Q: The target is an ATPase from Bacillus sp. FJAT-27225, possibly a single domain of it: MPESAPEFTITRTLNARRELVWRAWTEEKELADWLPSTPMESISFDVREGGRYRYTMVNNETGEEYPTGGVFLDVVPFERLVFTWGYPDAPIEDSPVVTLTLTALGDRTEMIFNLRGFAGHPGDRYVYDGWSDALDKIVKKYT

The starting nanobody is: QVQLVESGGGLVQPGRSLRLSCAASGYTVSLYPMAWYRQAPGKQRELVASISIKGSTRYADSVKGRFTISRDNGKNTVYLQMNSLKPEDTAVYYCNVFFSGYWGQGTQVTVSS

Predicted starting complex, target first:
């Protein structure tokens, strides 16, 4: 086992109060606007400690489907959302973990996205770039 | 649970080849992409190659044309064929299943004269 799990962090500032940013992460209609290539009917989020979520990303050119899901580990409204990120029904102990932190900057929000347990770097055209692009969609909604 | 064991590393001279193996178990419940990463001392773990569910491959620019990722579903194993090795390929190499937080010990590749 490595001495430390791989991880990466992406930070964005949004022209929106934390309450609006929180809805982007917790309401199925809002999630559909930014989750990558994800049909709205595939989205199911039970946002509470111990609640489960899932969605399916679809590569429309190849037809490949990537069912995705996990468990919410901590839910502190407008401040922190912690959840496992992986395939549906993956064991919690083996799943990467997202920690999302929202901090008020007056009428704006600092959003810090940390993924622990999975490697990523800018330009990888894989997990990091996928999350970076998705988070940018959230940012653009409030510009 | 996904478990992954990397093997096939070693000390080789520049220009030589190595073939890495990644034996997976617990994988068959997930038809997700697999990838090879590498980590050199003092650097972050970087993506080297990936293979999709349908077999499409992608490569980091630094290894394109020299490395080939492949999969043998019958043996539940993913390979990385590394040709024309350079000193900058020196690293610990890891395989990983997309969405899995499991990381094994990796296998050391050292390219040195």
């Amino acid at each position: 086992m490595p001495e430390s799990a791989p991880e990466f962090t992406i930070t964005r500032t949004l022209n929106a109060r934390r309450e609006l940013v929180w809805r982007a992460w917790t309401e199925e209609k809002e999630l559909a606007d930014w989750l990558p290539s994800t049909p709205m009917e595939s989205i199911s989020f039970d946002v509470r400690e111990g609640g489960r979520y899932r969605y399916t990303m679809v590569n429309n050119e190849t037809g490949e489907e990537y069912p995705t899901g996990g468990v919410f580990l901590d839910v502190v409204p407008f401040e922190r959302l912690v959840f496992t990120w992986g395939y549906p029904d993956a064991p919690i102990e083996d799943s990467p973990v997202v920690t999302l932190t929202l901090t008020a900057l007056g009428d704006r929000t600092e959003m810090i996205f940390n993924l622990r347990g999975f490697a990523g770097h800018p330009g990888d055209r894989y997990v990091y770039d996928g999350w970076s692009d998705a988070l940018d969609k959230i940012v653009k909604k409030y510009t | 649970q996904v478990q992954l064991v990397e093997s096939g590393g070693g000390l080789v001279q520049p220009g030589r080849s190595l073939r890495l193996s990644c034996a997976a178990s617990g994988y068959t419940v997930s038809l997700y992409p697999m990838a090879w990463y590498r980590q050199a001392p003092g650097k972050q773990r970087e993506l080297v190659a990936s293979i999709s569910i349908k077999g499409s491959t992608r490569y980091a620019d630094s290894v394109k044309g020299r490395f080939t990722i492949s999969r043998d579903n019958g043996k539940n194993t993913v390979y990385l064929q590394m040709n024309s090795l350079k000193p900058e390929d020196t690293a610990v190499y890891y395989c990983n299943v997309f969405f899995s937080g499991y990381w094994g010990q990796g296998t050391q590749v050292t390219v040195s004269s």

A: All structures and binding effects discussed here are computed predictions, not measurements.

Q: Numbering sequentially along each chain, what do V to I at position 29 and G to P at position 101 do to the binder?

A: The variant ranks far lower than the start, which remains the running best. V29 in CDR1 has no stable contact with the target, while G101 in CDR3 makes a backbone-to-backbone hydrogen bond with target D94. No reliable pose emerges after the swaps. Proline lacks an amide hydrogen and stiffens the backbone, so it may disrupt that bond, though neither swap is tested alone.

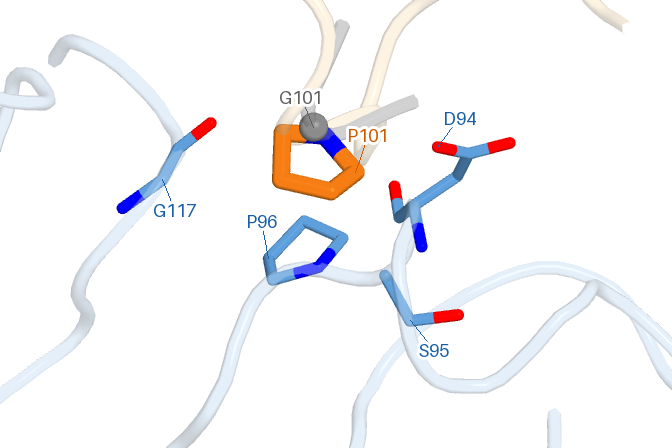
G to P at position 101, overlaid on the earlier pose, with the old residue gray, the new one orange and target D94, S95, P96 and G117 blue. Each close-up shows one of several predicted models, with close polar atoms joined by dashes; the description keeps to bonds found in a majority of the models.

Q: What about S to A at position 52?

A: It ranks lower, so serine stays. This CDR2 residue hydrogen-bonds to target E64, whereas alanine only rests against E64 and Y66. Neighboring residues gain contacts, but the binder loses some packing on target A119 and Y126. The hydroxyl seems the better partner for an acidic side chain.

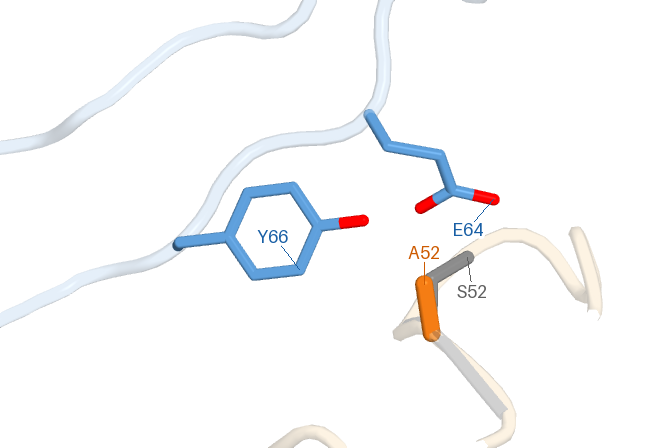
S to A at position 52 beside target E64 and Y66, with the old binder overlaid on the new pose.

Q: And P to D at position 33?

A: This one ranks higher and becomes the running best. The CDR1 proline lies against target Y66, and aspartate keeps that contact while adding a hydrogen bond to it. The bond plausibly outweighs the cost of bringing a negative charge near target E64.

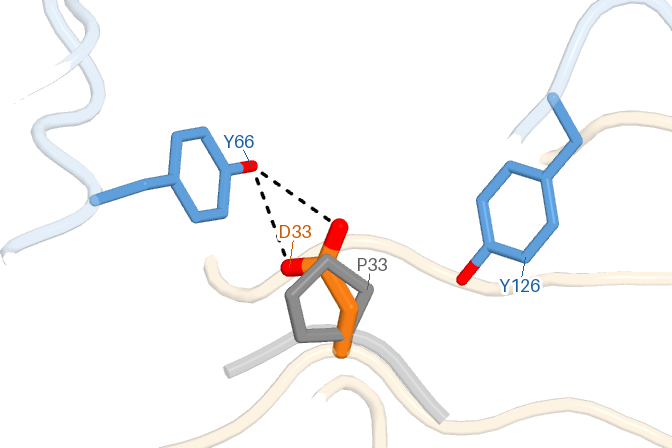
P to D at position 33, with target Y66 and Y126.

Q: How does F to L at position 98 fare?

A: It ranks far lower and is dropped. F98 in CDR3 nestles among target Y66, W85, F118, Y126 and V127, a largely aromatic patch. With leucine, the binder cannot be placed with confidence, perhaps because the smaller, nonplanar side chain fits that patch poorly.

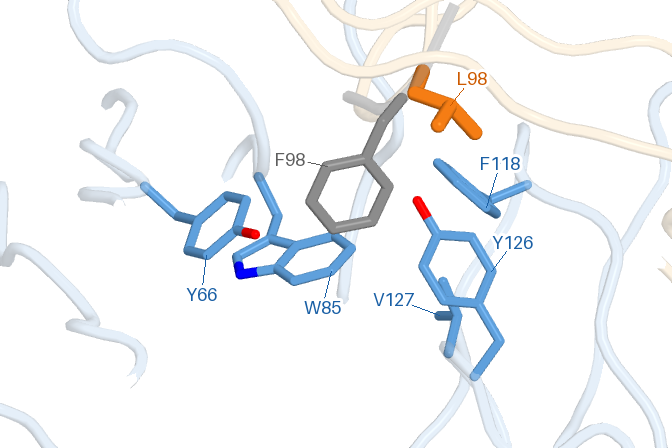
F to L at position 98 among target Y66, W85, F118, Y126 and V127.

Q: Suppose K to R at position 54 accompanies F to L at position 98?

A: The pair also ranks far lower than the running best. K54 in CDR2 hydrogen-bonds to the backbone of target T62 and, through its own backbone, to E64. The variant's pose is uncertain, and since leucine alone is enough for a large drop, little can be learned about arginine.

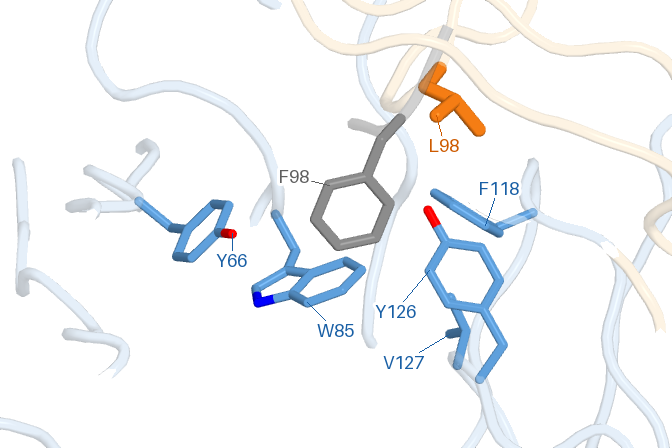
F to L at position 98 in the double variant, with target Y66, W85, F118, Y126 and V127.

Q: What happens with D to S at position 33?

A: The design ranks far lower, and D33 is kept. Aspartate both touches and hydrogen-bonds to target Y66, while the serine variant has no dependable pose. Serine can form hydrogen bonds too, so the reach or charge of the carboxylate may be what matters.

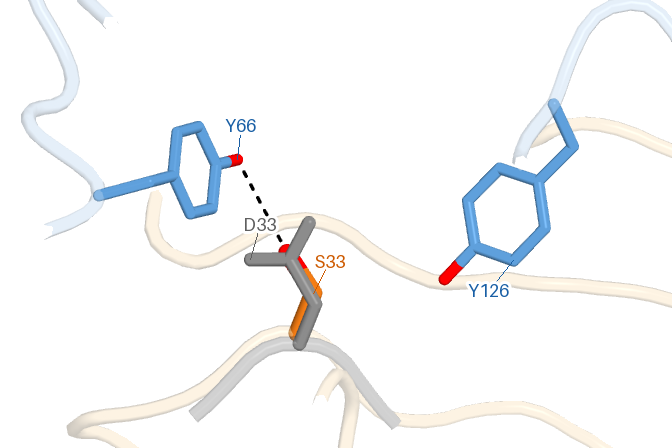
D to S at position 33 near target Y66 and Y126.

Q: What of Y to L at position 32 with S to Y at position 50?

A: Together they rank far lower, and neither is kept. Y32 in CDR1 leans on target Y87, and S50 in CDR2 on target Y126. Losing one ring could remove useful packing and adding the other could crowd the interface, but with both changed and no trustworthy pose, the cause stays open.

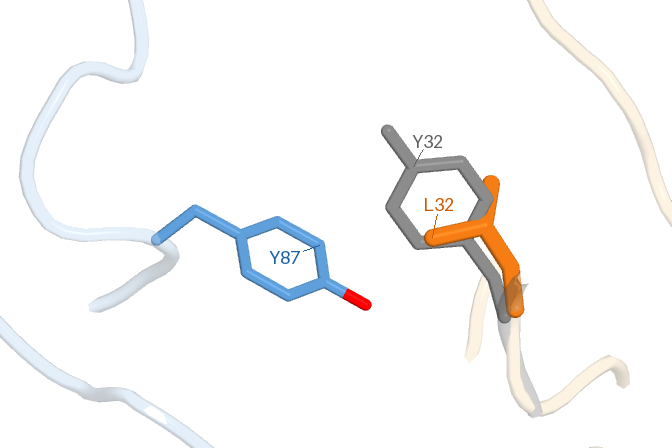
Y to L at position 32 beside target Y87, with the variant overlaid on the earlier pose.

Q: And R to Y at position 58?

A: That swap ranks far lower as well. R58 in CDR2 hydrogen-bonds to the backbone of target R125 and lies against Y126. The tyrosine variant finds no convincing placement, which suggests that a rigid ring cannot stand in for arginine's long, flexible hydrogen-bond donor.

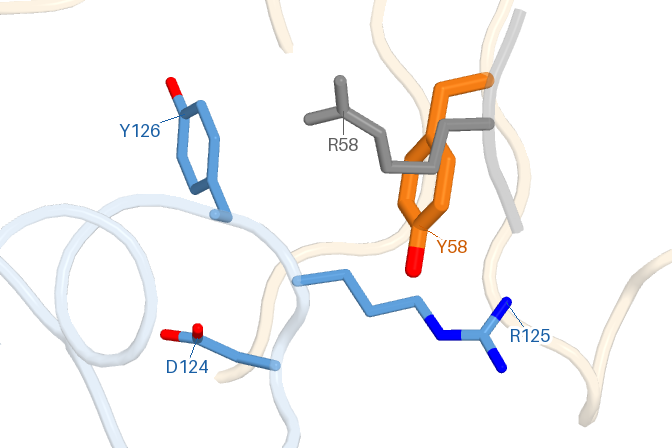
R to Y at position 58, with target D124, R125 and Y126.

Q: What does Y to R at position 102 do?

A: It ranks higher, joining D33 in the running best. The CDR3 tyrosine only grazes target D94, whereas arginine forms a salt bridge with it. Pairing a positive side chain with that carboxylate is the likely source of the predicted gain.

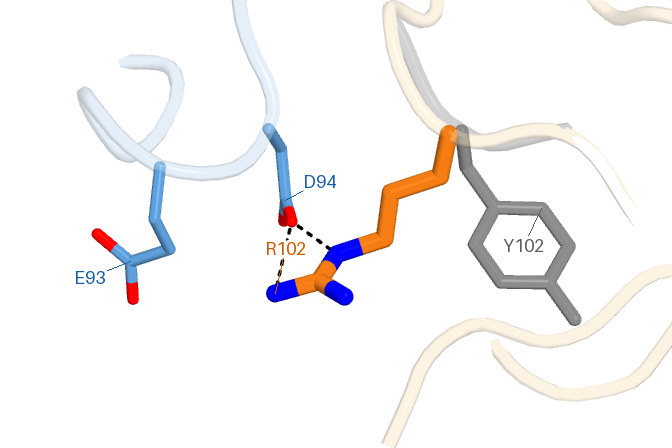
Y to R at position 102 near target E93 and D94.

Q: With R102 in place, how does F to L at position 98 compare?

A: Once again it ranks far lower, so F98 stays. Here phenylalanine contacts target W85, F118, Y126 and V127 and has a backbone hydrogen bond to Y87. Leucine retains only Y126. The binder also shifts, and its D33 loses hold of target Y66, so the disturbance appears to spread beyond the swapped residue.

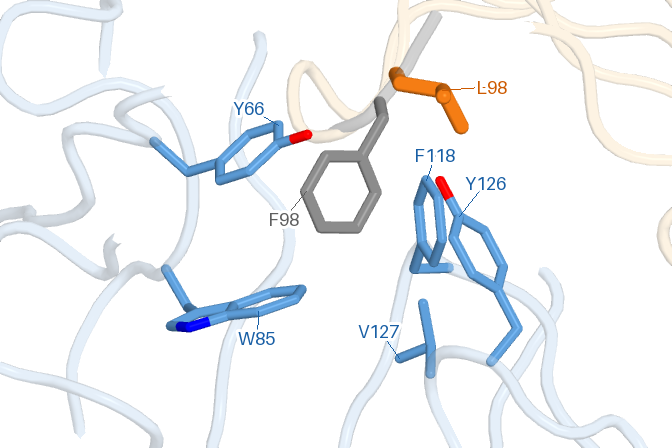
F to L at position 98, shown against target Y66, W85, F118, Y126 and V127.

Q: How about S to L at position 100?

A: The variant ranks about level with the running best, which keeps serine. Either side chain at this CDR3 position merely brushes target D94, P96, G117 and F118. Contacts elsewhere come and go, and the extra hydrophobic bulk apparently finds little to bury itself against.

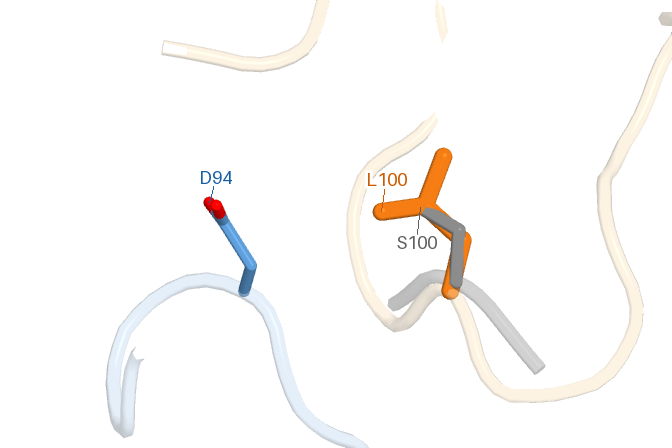
S to L at position 100 beside target D94.

Q: What comes of I to V at position 53 plus F to Y at position 99?

A: This pair ranks higher, and both swaps carry forward. In CDR2, valine keeps the backbone hydrogen bond to target E64 but gives up packing on Y66. In CDR3, tyrosine preserves the ring's contacts with target T68, W85, G86 and Y87 and adds a hydrogen bond to T68. The new hydroxyl is an appealing explanation, but this variant cannot separate the two swaps.

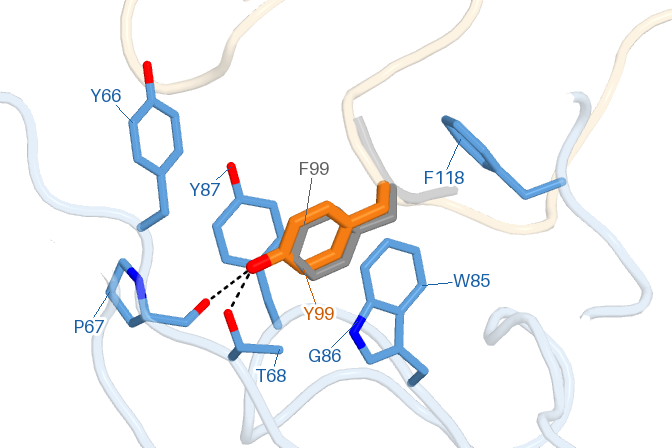
F to Y at position 99, with target residues including T68, W85, G86 and Y87.

Q: And Y to I at position 99 with G to E at position 101?

A: They rank far lower and are discarded. The prediction settles on no firm pose. Isoleucine lacks both the ring that lies along target W85, G86 and Y87 and the hydroxyl available to T68. Glutamate puts a negative side chain where glycine bonds to the backbone of the acidic target D94. Either swap, or both, could be responsible.

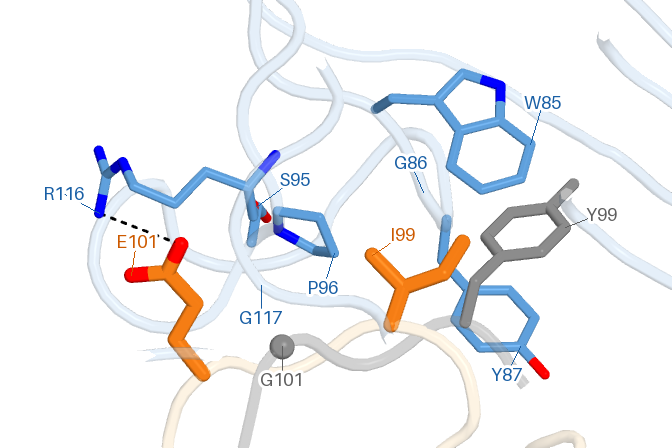
Y to I at position 99 and G to E at position 101, with target W85, G86, Y87, S95, P96, R116 and G117.

Q: What about V to K at position 53 together with F to I at position 98?

A: The combination ranks higher and takes over as the running best. Valine offers a backbone hydrogen bond to target E64, while lysine lies along E64 and Y66 and bonds to the backbone of E65. Its positive charge may suit that acidic stretch. Binder L47 also gains contacts with target H121 and D124.

Isoleucine, however, only skims target Y87, F118 and Y126, giving up phenylalanine's extensive packing. A ring at position 98 is evidently not essential in this setting, and the contacts do not explain why isoleucine is tolerated here when leucine fares so poorly in earlier designs.

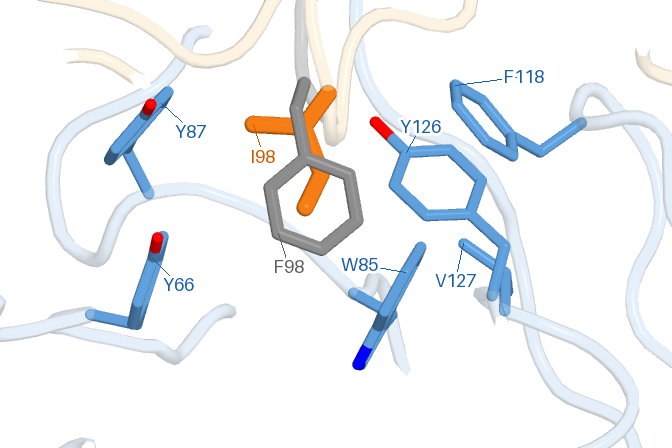
F to I at position 98 among target Y66, W85, Y87, F118, Y126 and V127.

Q: How does K to I at position 53 turn out?

A: It ranks lower, so lysine stays. Isoleucine still touches target E64 and Y66, but a backbone hydrogen bond to E64 replaces the bond to E65. With I98 unchanged, the comparison suggests that lysine's charged tip contributes something that hydrophobic packing alone does not.

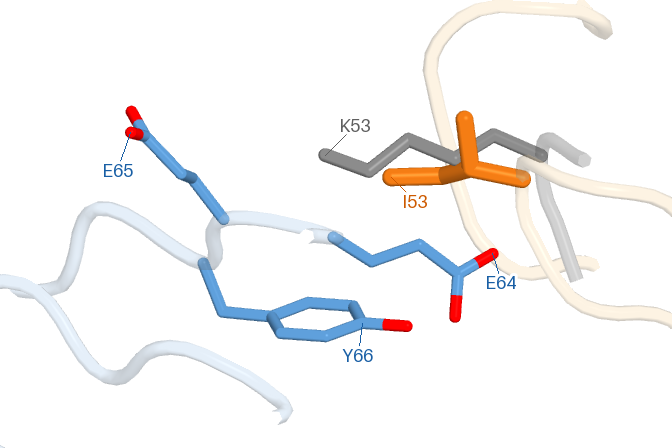
K to I at position 53 beside target E64, E65 and Y66.

Q: And K to I at position 53 combined with Y to F at position 99?

A: This too ranks lower, leaving the running best unchanged. Position 53 trades its packing and its bond to target E65 for a backbone bond to E64. Phenylalanine stays on target W85, G86 and Y87 but loses T68. Because the isoleucine swap ranks lower by itself, the hydroxyl's own worth remains uncertain.

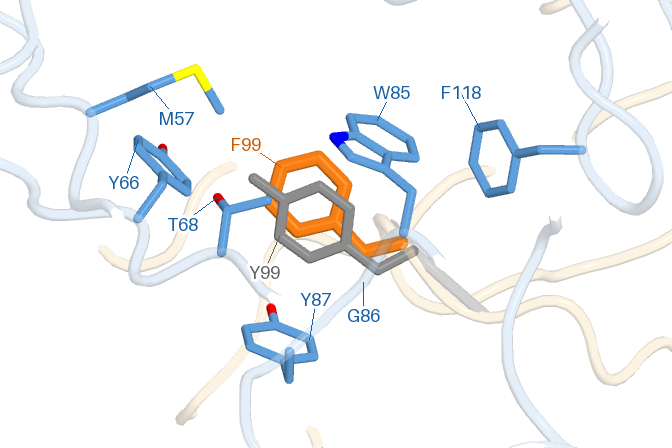
Y to F at position 99, with target residues including T68, W85, G86 and Y87.

Q: What do R to Y at position 58 and R to T at position 102 give?

A: The variant ranks far lower, and both arginines stay. Tyrosine rests on target R125 without arginine's bond to its backbone, and neighboring binder Y59 loses its own bond to R125. Threonine hydrogen-bonds to target D94 in place of the salt bridge. Both losses fit the earlier single swaps at these positions, though their shares are unknown.

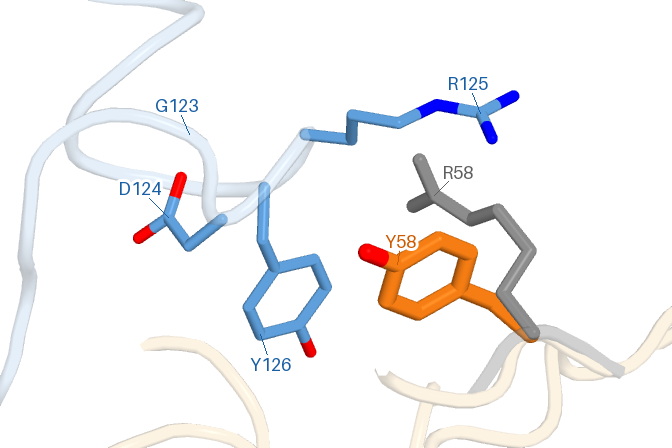
R to Y at position 58 near target G123, D124, R125 and Y126.

Q: Which design is best overall?

A: It carries P to D at position 33, I to K at position 53 by way of valine, F to I at position 98, F to Y at position 99 and Y to R at position 102. It ranks far higher than the start, and its interface is predicted with confidence.

Its sequence is: QVQLVESGGGLVQPGRSLRLSCAASGYTVSLYDMAWYRQAPGKQRELVASISKKGSTRYADSVKGRFTISRDNGKNTVYLQMNSLKPEDTAVYYCNVIYSGRWGQGTQVTVSS

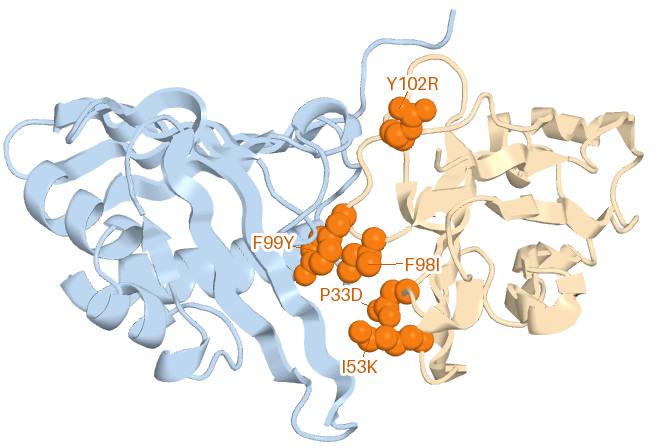
The whole final complex, with the target pale blue, the binder pale orange and side chains that differ from the start as orange spheres.

Q: What does this target want from a binder?

A: The predictions favor polar partners along the target's E64 to Y66 strand: aspartate at binder position 33, serine at 52 and lysine at 53. They also favor arginine at 58 for the backbone of target R125, and arginine at 102 for the charge of target D94. Position 99 appears to want an aromatic ring against target W85 to Y87, with tyrosine also bonding to T68. Around these, binder framework residues Y37, R45, E46, L47 and W103 cover the target loop from G117 to Y126, although no swap tests them.

The clearest swaps to avoid are leucine at 98, serine at 33 and tyrosine at 58, with smaller predicted costs for alanine at 52 and isoleucine in place of K53. Position 98 accepts phenylalanine, or isoleucine in the final setting, and leucine at 100 brings no evident gain. Keeping Y32, a small residue at 50 and glycine at 101 looks prudent, though that evidence comes only from paired swaps.